# Substitutions in an antibody Fv against a BetI-type repressor domain

The target is a BetI-type transcriptional repressor C-terminal domain-containing protein from Actinomycetes.

Target sequence: MRGLTGRRAVDALQSLLEELLPIDEERRVETIVLLEFIVAARTKPVFRPVTEQMAGDMRQVVTDALRGLAVLEPREQTALLTAIIEGLSLDAVTPNGSLGVERLRRTLRAHIRSLLV

Starting Fv, numbered sequentially along each chain: VH: DVQLQESGPSLVKPSQTLSLTCSVTGDSKGSSQLSWIRKFPGNRLEYMGFVRLLGSKYYNPSLKSRISITRDTSKNQYYLDLNSVTTEDTATYYCANYNFDYWGQGTLVTVSA VL: DIVLTQSPATLSVTPGNSVSLSCRASQSVFIFLHWYQQKSHESPRLLIKYASIPVSGIPSRFSGSGSGTDFTLSINSVETEDFGMYFCQQVLSRSRTFGGGTKLEIK

All structures and binding outcomes here come from prediction rather than experiment.

1. As far as predicted binding goes, heavy-chain Ser56Thr with light-chain Arg94Lys is neutral. Thr56, in CDR-H2, still rests against target Glu26 and trades packing on Glu30 for a hydrogen bond. Lys94, in CDR-L3, loses the salt bridge to target Glu19. These changes may offset each other, and the starting design remains the running best.

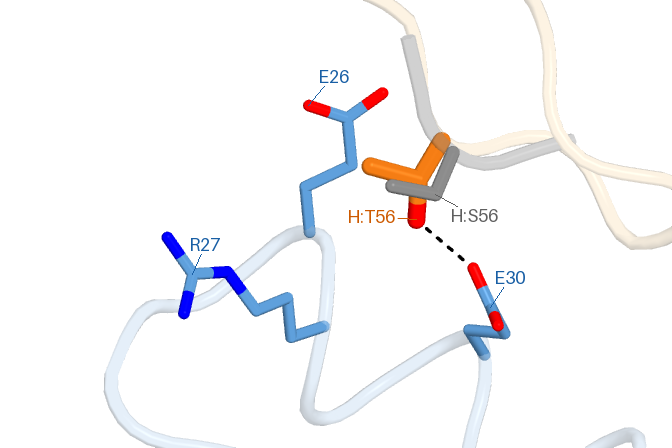
Heavy-chain Ser56Thr near target Glu26, Arg27 and Glu30, with the old side chain gray, the new one orange and target residues blue. Throughout, dashed lines are the polar contacts of just the one model drawn; the text goes by what most predictions agree on, which may be fewer bonds.

2. The design with heavy-chain Lys29Phe and Leu53Arg, modelled with the target, is seemingly a weaker binder. Position 29 only grazes the target either way. Arg53 keeps contact with target Val50 and hydrogen-bonds to Gln53, but heavy-chain Ser28 loses its backbone bond to that glutamine. A charge beside the hydrophobic valine may be unwelcome, though neither substitution is tested alone.

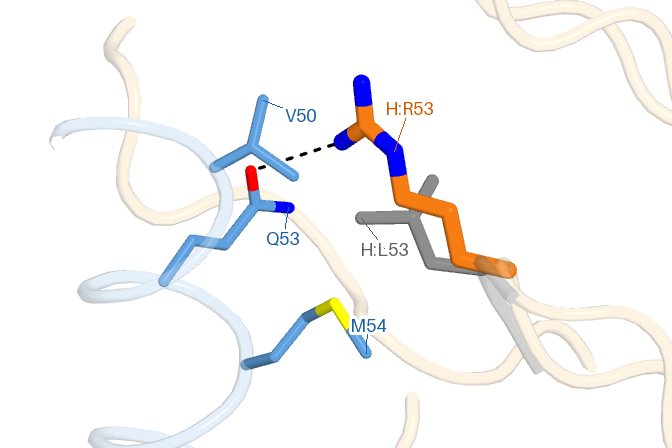
Heavy-chain Leu53Arg beside target Val50, Gln53 and Met54.

3. Heavy-chain Ser32Gly is predicted to reduce affinity sharply. This CDR-H1 serine nestles against target Met54 and Asp57, hydrogen-bonding to the aspartate through both backbone and side chain. Glycine retains only the backbone bond, suggesting that the small side chain is an important anchor.

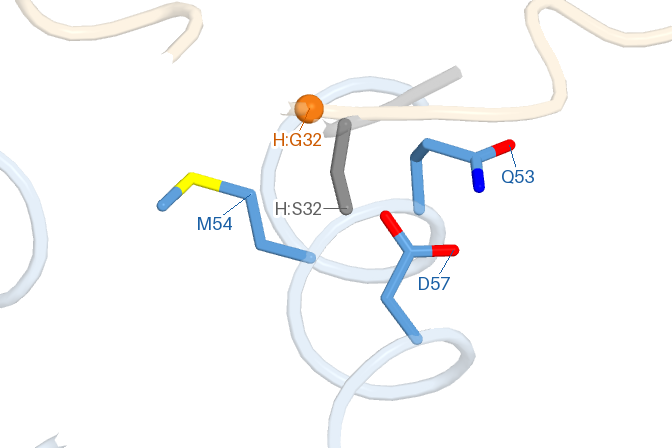
Heavy-chain Ser32Gly beside target Gln53, Met54 and Asp57.

4. With heavy-chain Gly30His and light-chain Arg94Glu, the modelled complex seems more loosely bound. His30 gains packing on target Val50 and Gln53 but gives up glycine's backbone bond to Asp57. Glu94 forms a salt bridge with target Arg27, while heavy-chain Arg52 takes over Glu19 and itself comes close to Arg27. The charge reversal may simply relocate the repulsion.

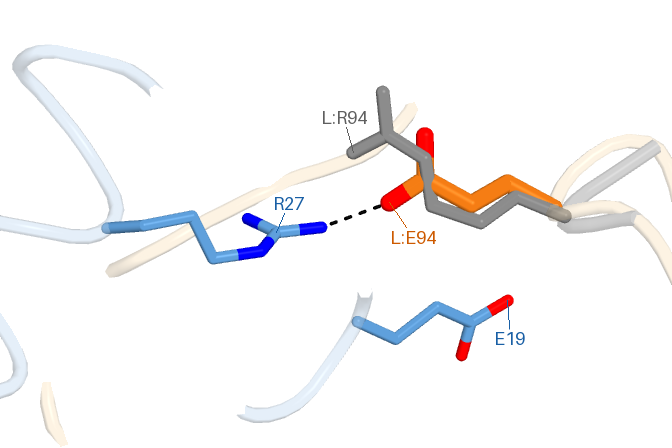
Light-chain Arg94Glu with target Glu19 and Arg27.

5. Introduced into the running best, heavy-chain Ser32Tyr and light-chain Lys49Arg produce a large loss in predicted binding. Tyr32 still contacts target Met54 and Asp57 but, like glycine, lacks the side-chain hydrogen bond. Arg49, in the framework, loses lysine's salt bridge to target Asp64. Either loss could be responsible.

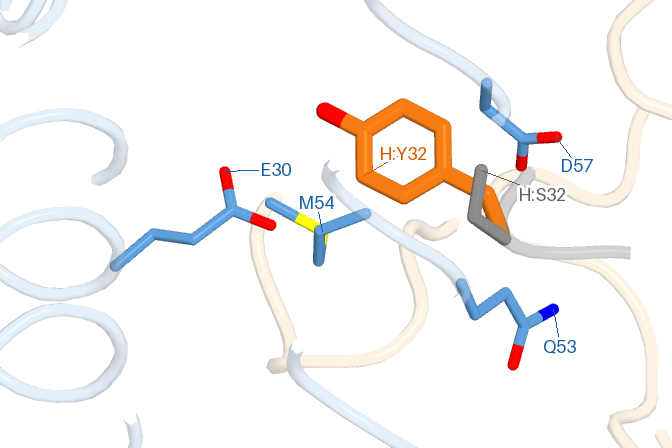
Heavy-chain Ser32Tyr among target Glu30, Gln53, Met54 and Asp57.

6. For computed binding, light-chain Leu92Glu with Arg94Lys is detrimental. Glu92 gains a hydrogen bond to target Ser15, and Lys94 relinquishes Glu19 to light-chain Arg96. Since Lys94 was tolerated in design 1, suspicion falls on the new acid, which may be poorly suited to this acidic part of the target.

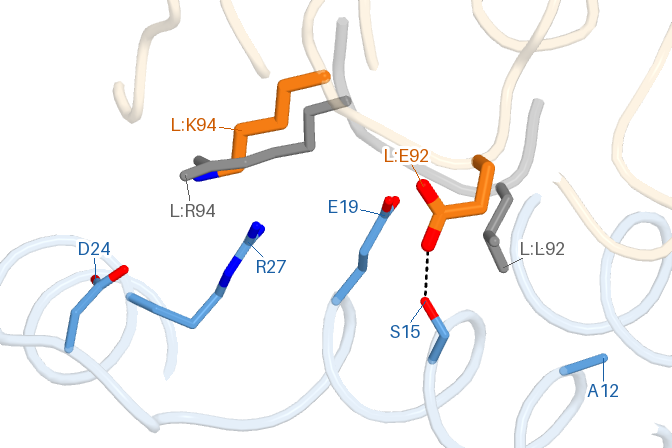
Light-chain Leu92Glu and Arg94Lys with target Ala12, Ser15, Glu19, Asp24 and Arg27.

7. The light-chain Phe32Trp design is modelled as a stronger binder. The larger CDR-L1 ring keeps its packing on target Ala12 and Leu16 and extends to Ala65. Tryptophan also brings a donor, its indole NH, and hydrogen bonds appear to Ser15 and the Ala12 backbone. These gains apparently outweigh the loss of light-chain Arg94's salt bridge to target Glu19. This becomes the running best.

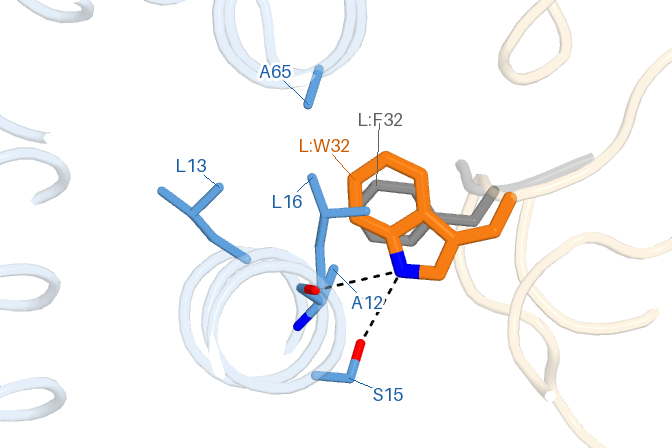
Light-chain Phe32Trp among target Ala12, Leu13, Ser15, Leu16 and Ala65.

8. Heavy-chain Ser56Met with light-chain Tyr50Arg is predicted to lower affinity. Met56 reaches target Arg27 but cannot keep serine's hydrogen bond to Glu30, and neighbouring heavy-chain Lys57 loses its backbone bond to target Glu26. In CDR-L2, Arg50 loses tyrosine's contact with target Ala65 and forms no salt bridge with Asp64, despite their opposite charges.

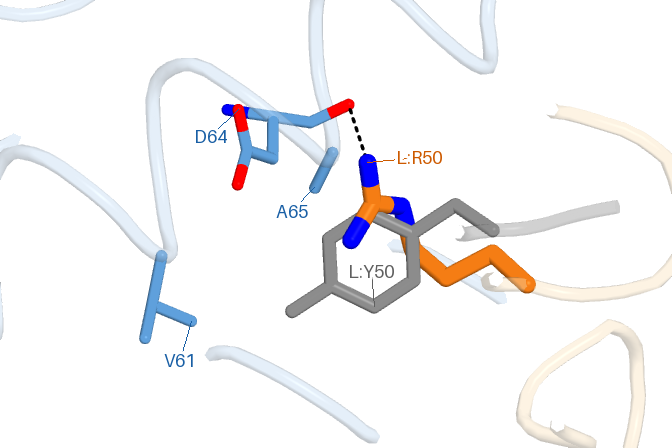
Light-chain Tyr50Arg beside target Val61, Asp64 and Ala65.

9. With heavy-chain Tyr98Ile, the modelled complex seems just as tightly bound. The CDR-H3 tyrosine lies against target Asp57 and Val61, whereas isoleucine only brushes Asp57. That packing may be dispensable, or new salt bridges from heavy-chain Arg52 and light-chain Arg94 to target Glu19 may compensate. Tyrosine stays.

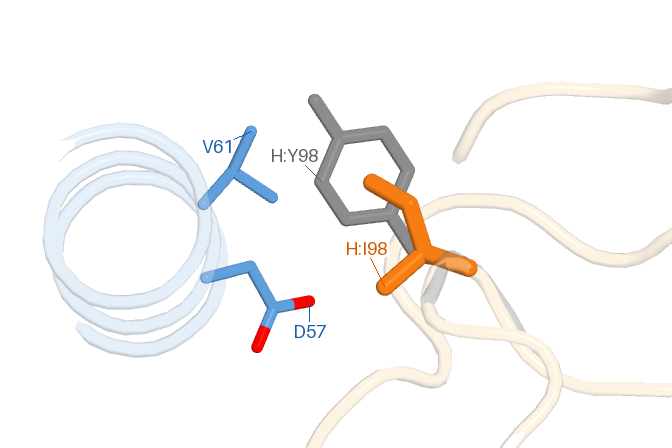
Heavy-chain Tyr98Ile beside target Asp57 and Val61.

10. Introduced into the running best, light-chain Ser93Gly produces no net change in predicted binding. Neither residue makes a lasting contact with the target from this CDR-L3 position, and serine stays.

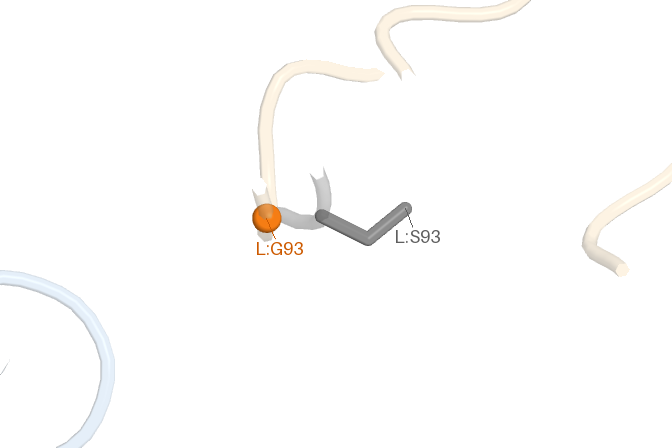
Light-chain Ser93Gly, with no target residue near enough to draw.

11. As far as modelled binding goes, heavy-chain Ser56Thr with light-chain Trp32Tyr is neutral, and neither is kept. Thr56 preserves serine's contacts. Tyr32 loses both of tryptophan's hydrogen bonds but still covers target Ala12, Leu16 and Ala65, hinting that the ring's reach matters more than those bonds.

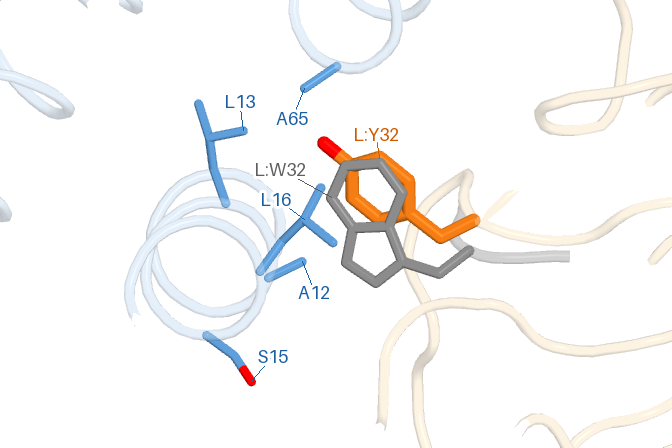
Light-chain Trp32Tyr among target Ala12, Leu13, Ser15, Leu16 and Ala65.

12. The design with heavy-chain Leu54Val and light-chain Phe30Leu is seemingly no different as a binder in the model. Val54 holds target Glu30, Val33 and Leu34 and adds Met54, while Leu30 covers target Asp11 and Ala12 as phenylalanine did. Both sites appear to tolerate a smaller hydrophobic residue, but the running best stands.

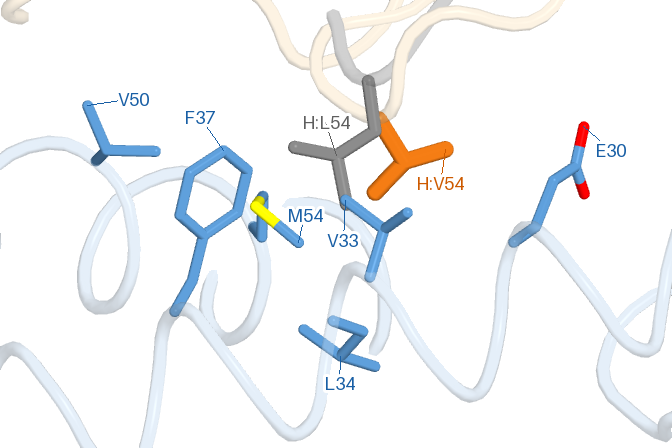
Heavy-chain Leu54Val among target Glu30, Val33, Leu34, Phe37, Val50 and Met54.

13. Heavy-chain Ser32Glu with light-chain Phe30Tyr is computed to be affinity-reducing. Tyr30 makes the same contacts as phenylalanine. Glu32 loses the packing on target Met54 and the side-chain bond to Asp57, and places one acid beside another, making it the likelier cause.

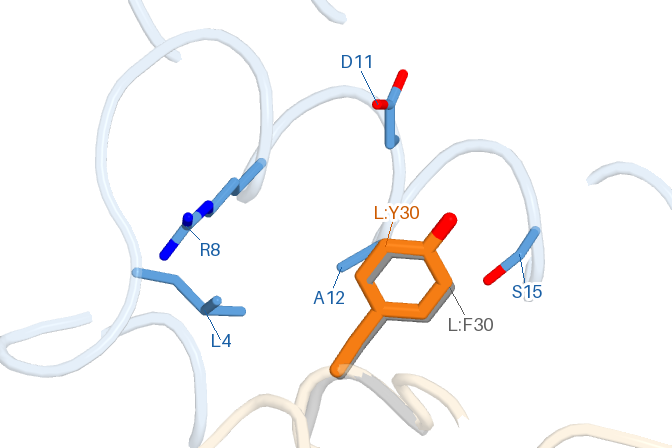
Light-chain Phe30Tyr near target Leu4, Arg8, Asp11, Ala12 and Ser15.

14. With light-chain Ile31Ser, the predicted complex seems more loosely bound. The CDR-L1 isoleucine covers target Gly68 and Leu69; serine gains a backbone-to-backbone bond with Gly68 but loses Leu69. The Fv shifts, and heavy-chain Ser32 loses its packing while heavy-chain Arg52 loses its salt bridge to target Glu30. The isoleucine probably helps set the whole orientation.

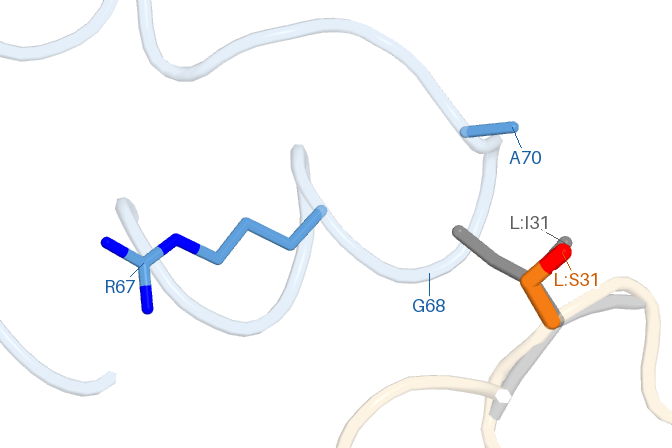
Light-chain Ile31Ser near target Arg67, Gly68 and Ala70, with the old binder laid onto the new pose.

15. Introduced into the running best, heavy-chain Leu53Ile and light-chain Ser93Gly produce a gain in predicted binding. Ile53 stays on target Val50 and Met54 but leaves Gln53, and Gly93 only skims target Glu19. Glycine alone was neutral in design 10, pointing to isoleucine or the combination, although the contacts do not explain the gain. Both are carried forward.

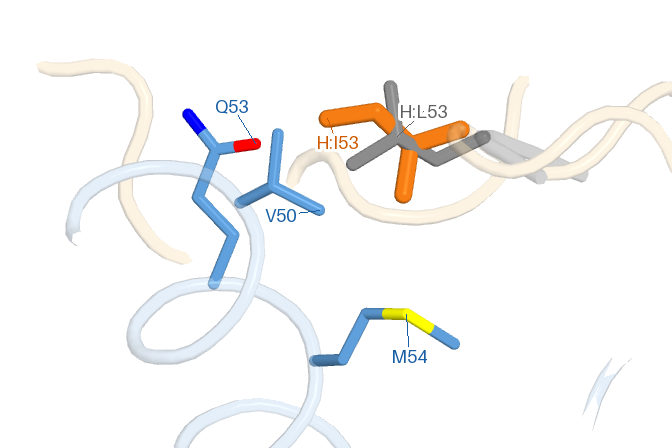
Heavy-chain Leu53Ile beside target Val50, Gln53 and Met54.

16. For predicted binding, heavy-chain Leu54Ile with Ser56Thr is beneficial. Ile54 keeps target Val33, Leu34, Phe37 and Met54 while releasing Glu30 and Val50. Thr56 leaves target Glu26, retains the hydrogen bond to Glu30 and now packs against Glu30 and Val33. Light-chain Arg94 also gains a salt bridge to target Glu30, though several heavy-chain hydrogen bonds disappear. The two beta-branched residues may fit this helical surface better together, and both join the running best.

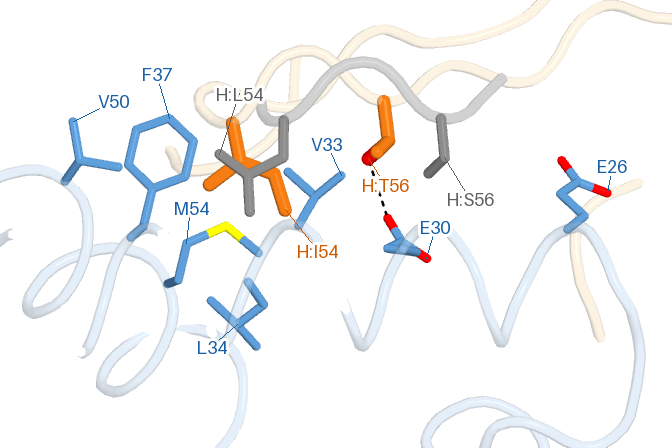
Heavy-chain Leu54Ile and Ser56Thr with target Glu26, Glu30, Val33, Leu34, Phe37, Val50 and Met54.

17. The light-chain Ile31Ser design, modelled on this new background, is seemingly a much weaker binder. Serine again trades target Leu69 for a backbone bond to Gly68, and the Fv moves. Heavy-chain Thr56 loses target Val33, and light-chain Trp32 loses its bond to target Ala12, reinforcing the case for hydrophobic bulk here.

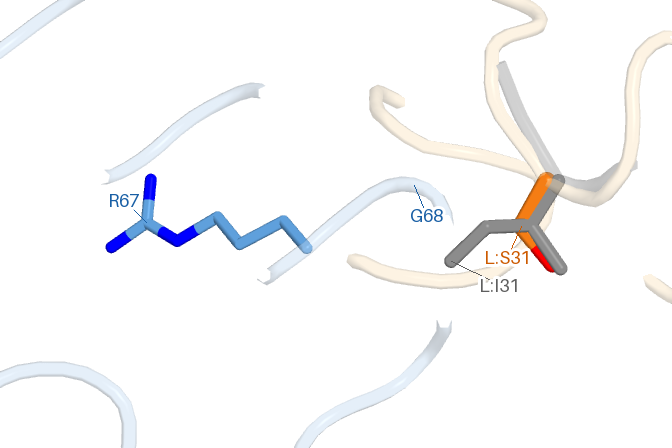
Light-chain Ile31Ser near target Arg67 and Gly68, with the old binder laid onto the new pose.

18. Heavy-chain Ile54Leu with light-chain Trp32Phe, a pair of reversions, is predicted to reduce affinity. Leu54 regains target Glu30 but loses Phe37, and heavy-chain Thr56 slips back toward target Glu26. Phe32 gives up target Ala65, Leu69 and both hydrogen bonds. Design 7 suggests that losing tryptophan accounts for at least part of the decline.

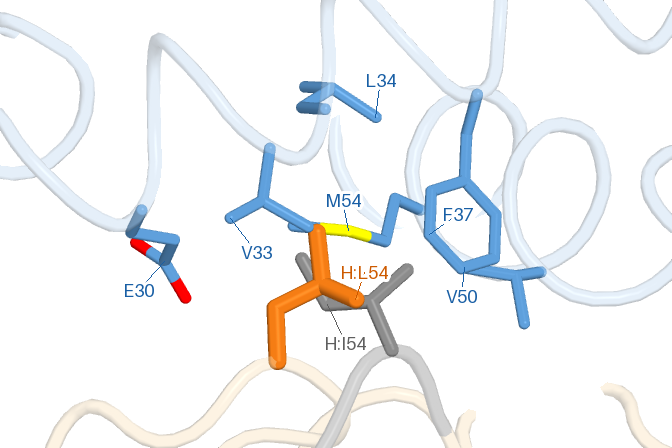
Heavy-chain Ile54Leu among target Glu30, Val33, Leu34, Phe37, Val50 and Met54.

The overall best is design 16, carrying heavy-chain Leu53Ile, Leu54Ile and Ser56Thr and light-chain Phe32Trp and Ser93Gly. It is predicted to bind far better than the start, with a confidently modelled interface.

Final sequence: VH: DVQLQESGPSLVKPSQTLSLTCSVTGDSKGSSQLSWIRKFPGNRLEYMGFVRIIGTKYYNPSLKSRISITRDTSKNQYYLDLNSVTTEDTATYYCANYNFDYWGQGTLVTVSA VL: DIVLTQSPATLSVTPGNSVSLSCRASQSVFIWLHWYQQKSHESPRLLIKYASIPVSGIPSRFSGSGSGTDFTLSINSVETEDFGMYFCQQVLGRSRTFGGGTKLEIK

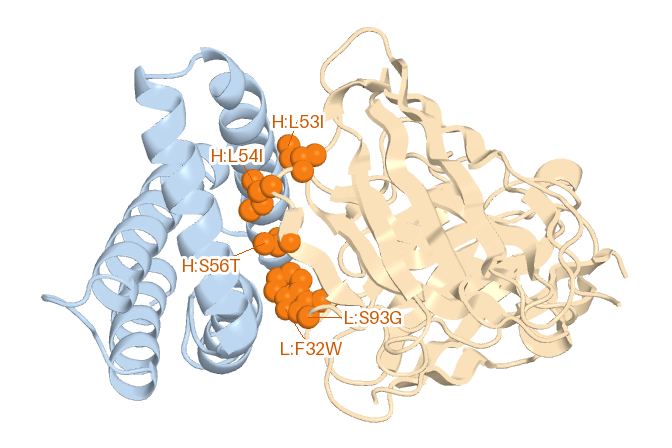
The final complex, with the target pale blue, the binder pale orange and side chains that differ from the start as orange spheres.

The predictions favor hydrophobic coverage of two patches on the target's helices. Heavy-chain Ile53 and Ile54 cover target Val33, Leu34, Phe37, Val50 and Met54. On the light chain, a large aromatic at 32, tryptophan or possibly tyrosine, spans target Ala12, Leu16 and Ala65, while Ile31 holds Gly68 and Leu69.

They also favor small hydroxyl residues facing the target's acids: heavy-chain Ser32 at Asp57 and Thr56 at Glu30. The best design retains salt bridges from heavy-chain Arg52 to target Glu30 and from light-chain Lys49 to target Asp64. Heavy-chain 98 and light-chain 30 and 93 appear more forgiving.

The clearest things to avoid are replacing heavy-chain Ser32 and shrinking light-chain Ile31 to serine. Designs placing charges at heavy-chain 53 or light-chain 50 or 92 also fare worse in prediction, though each includes a second substitution.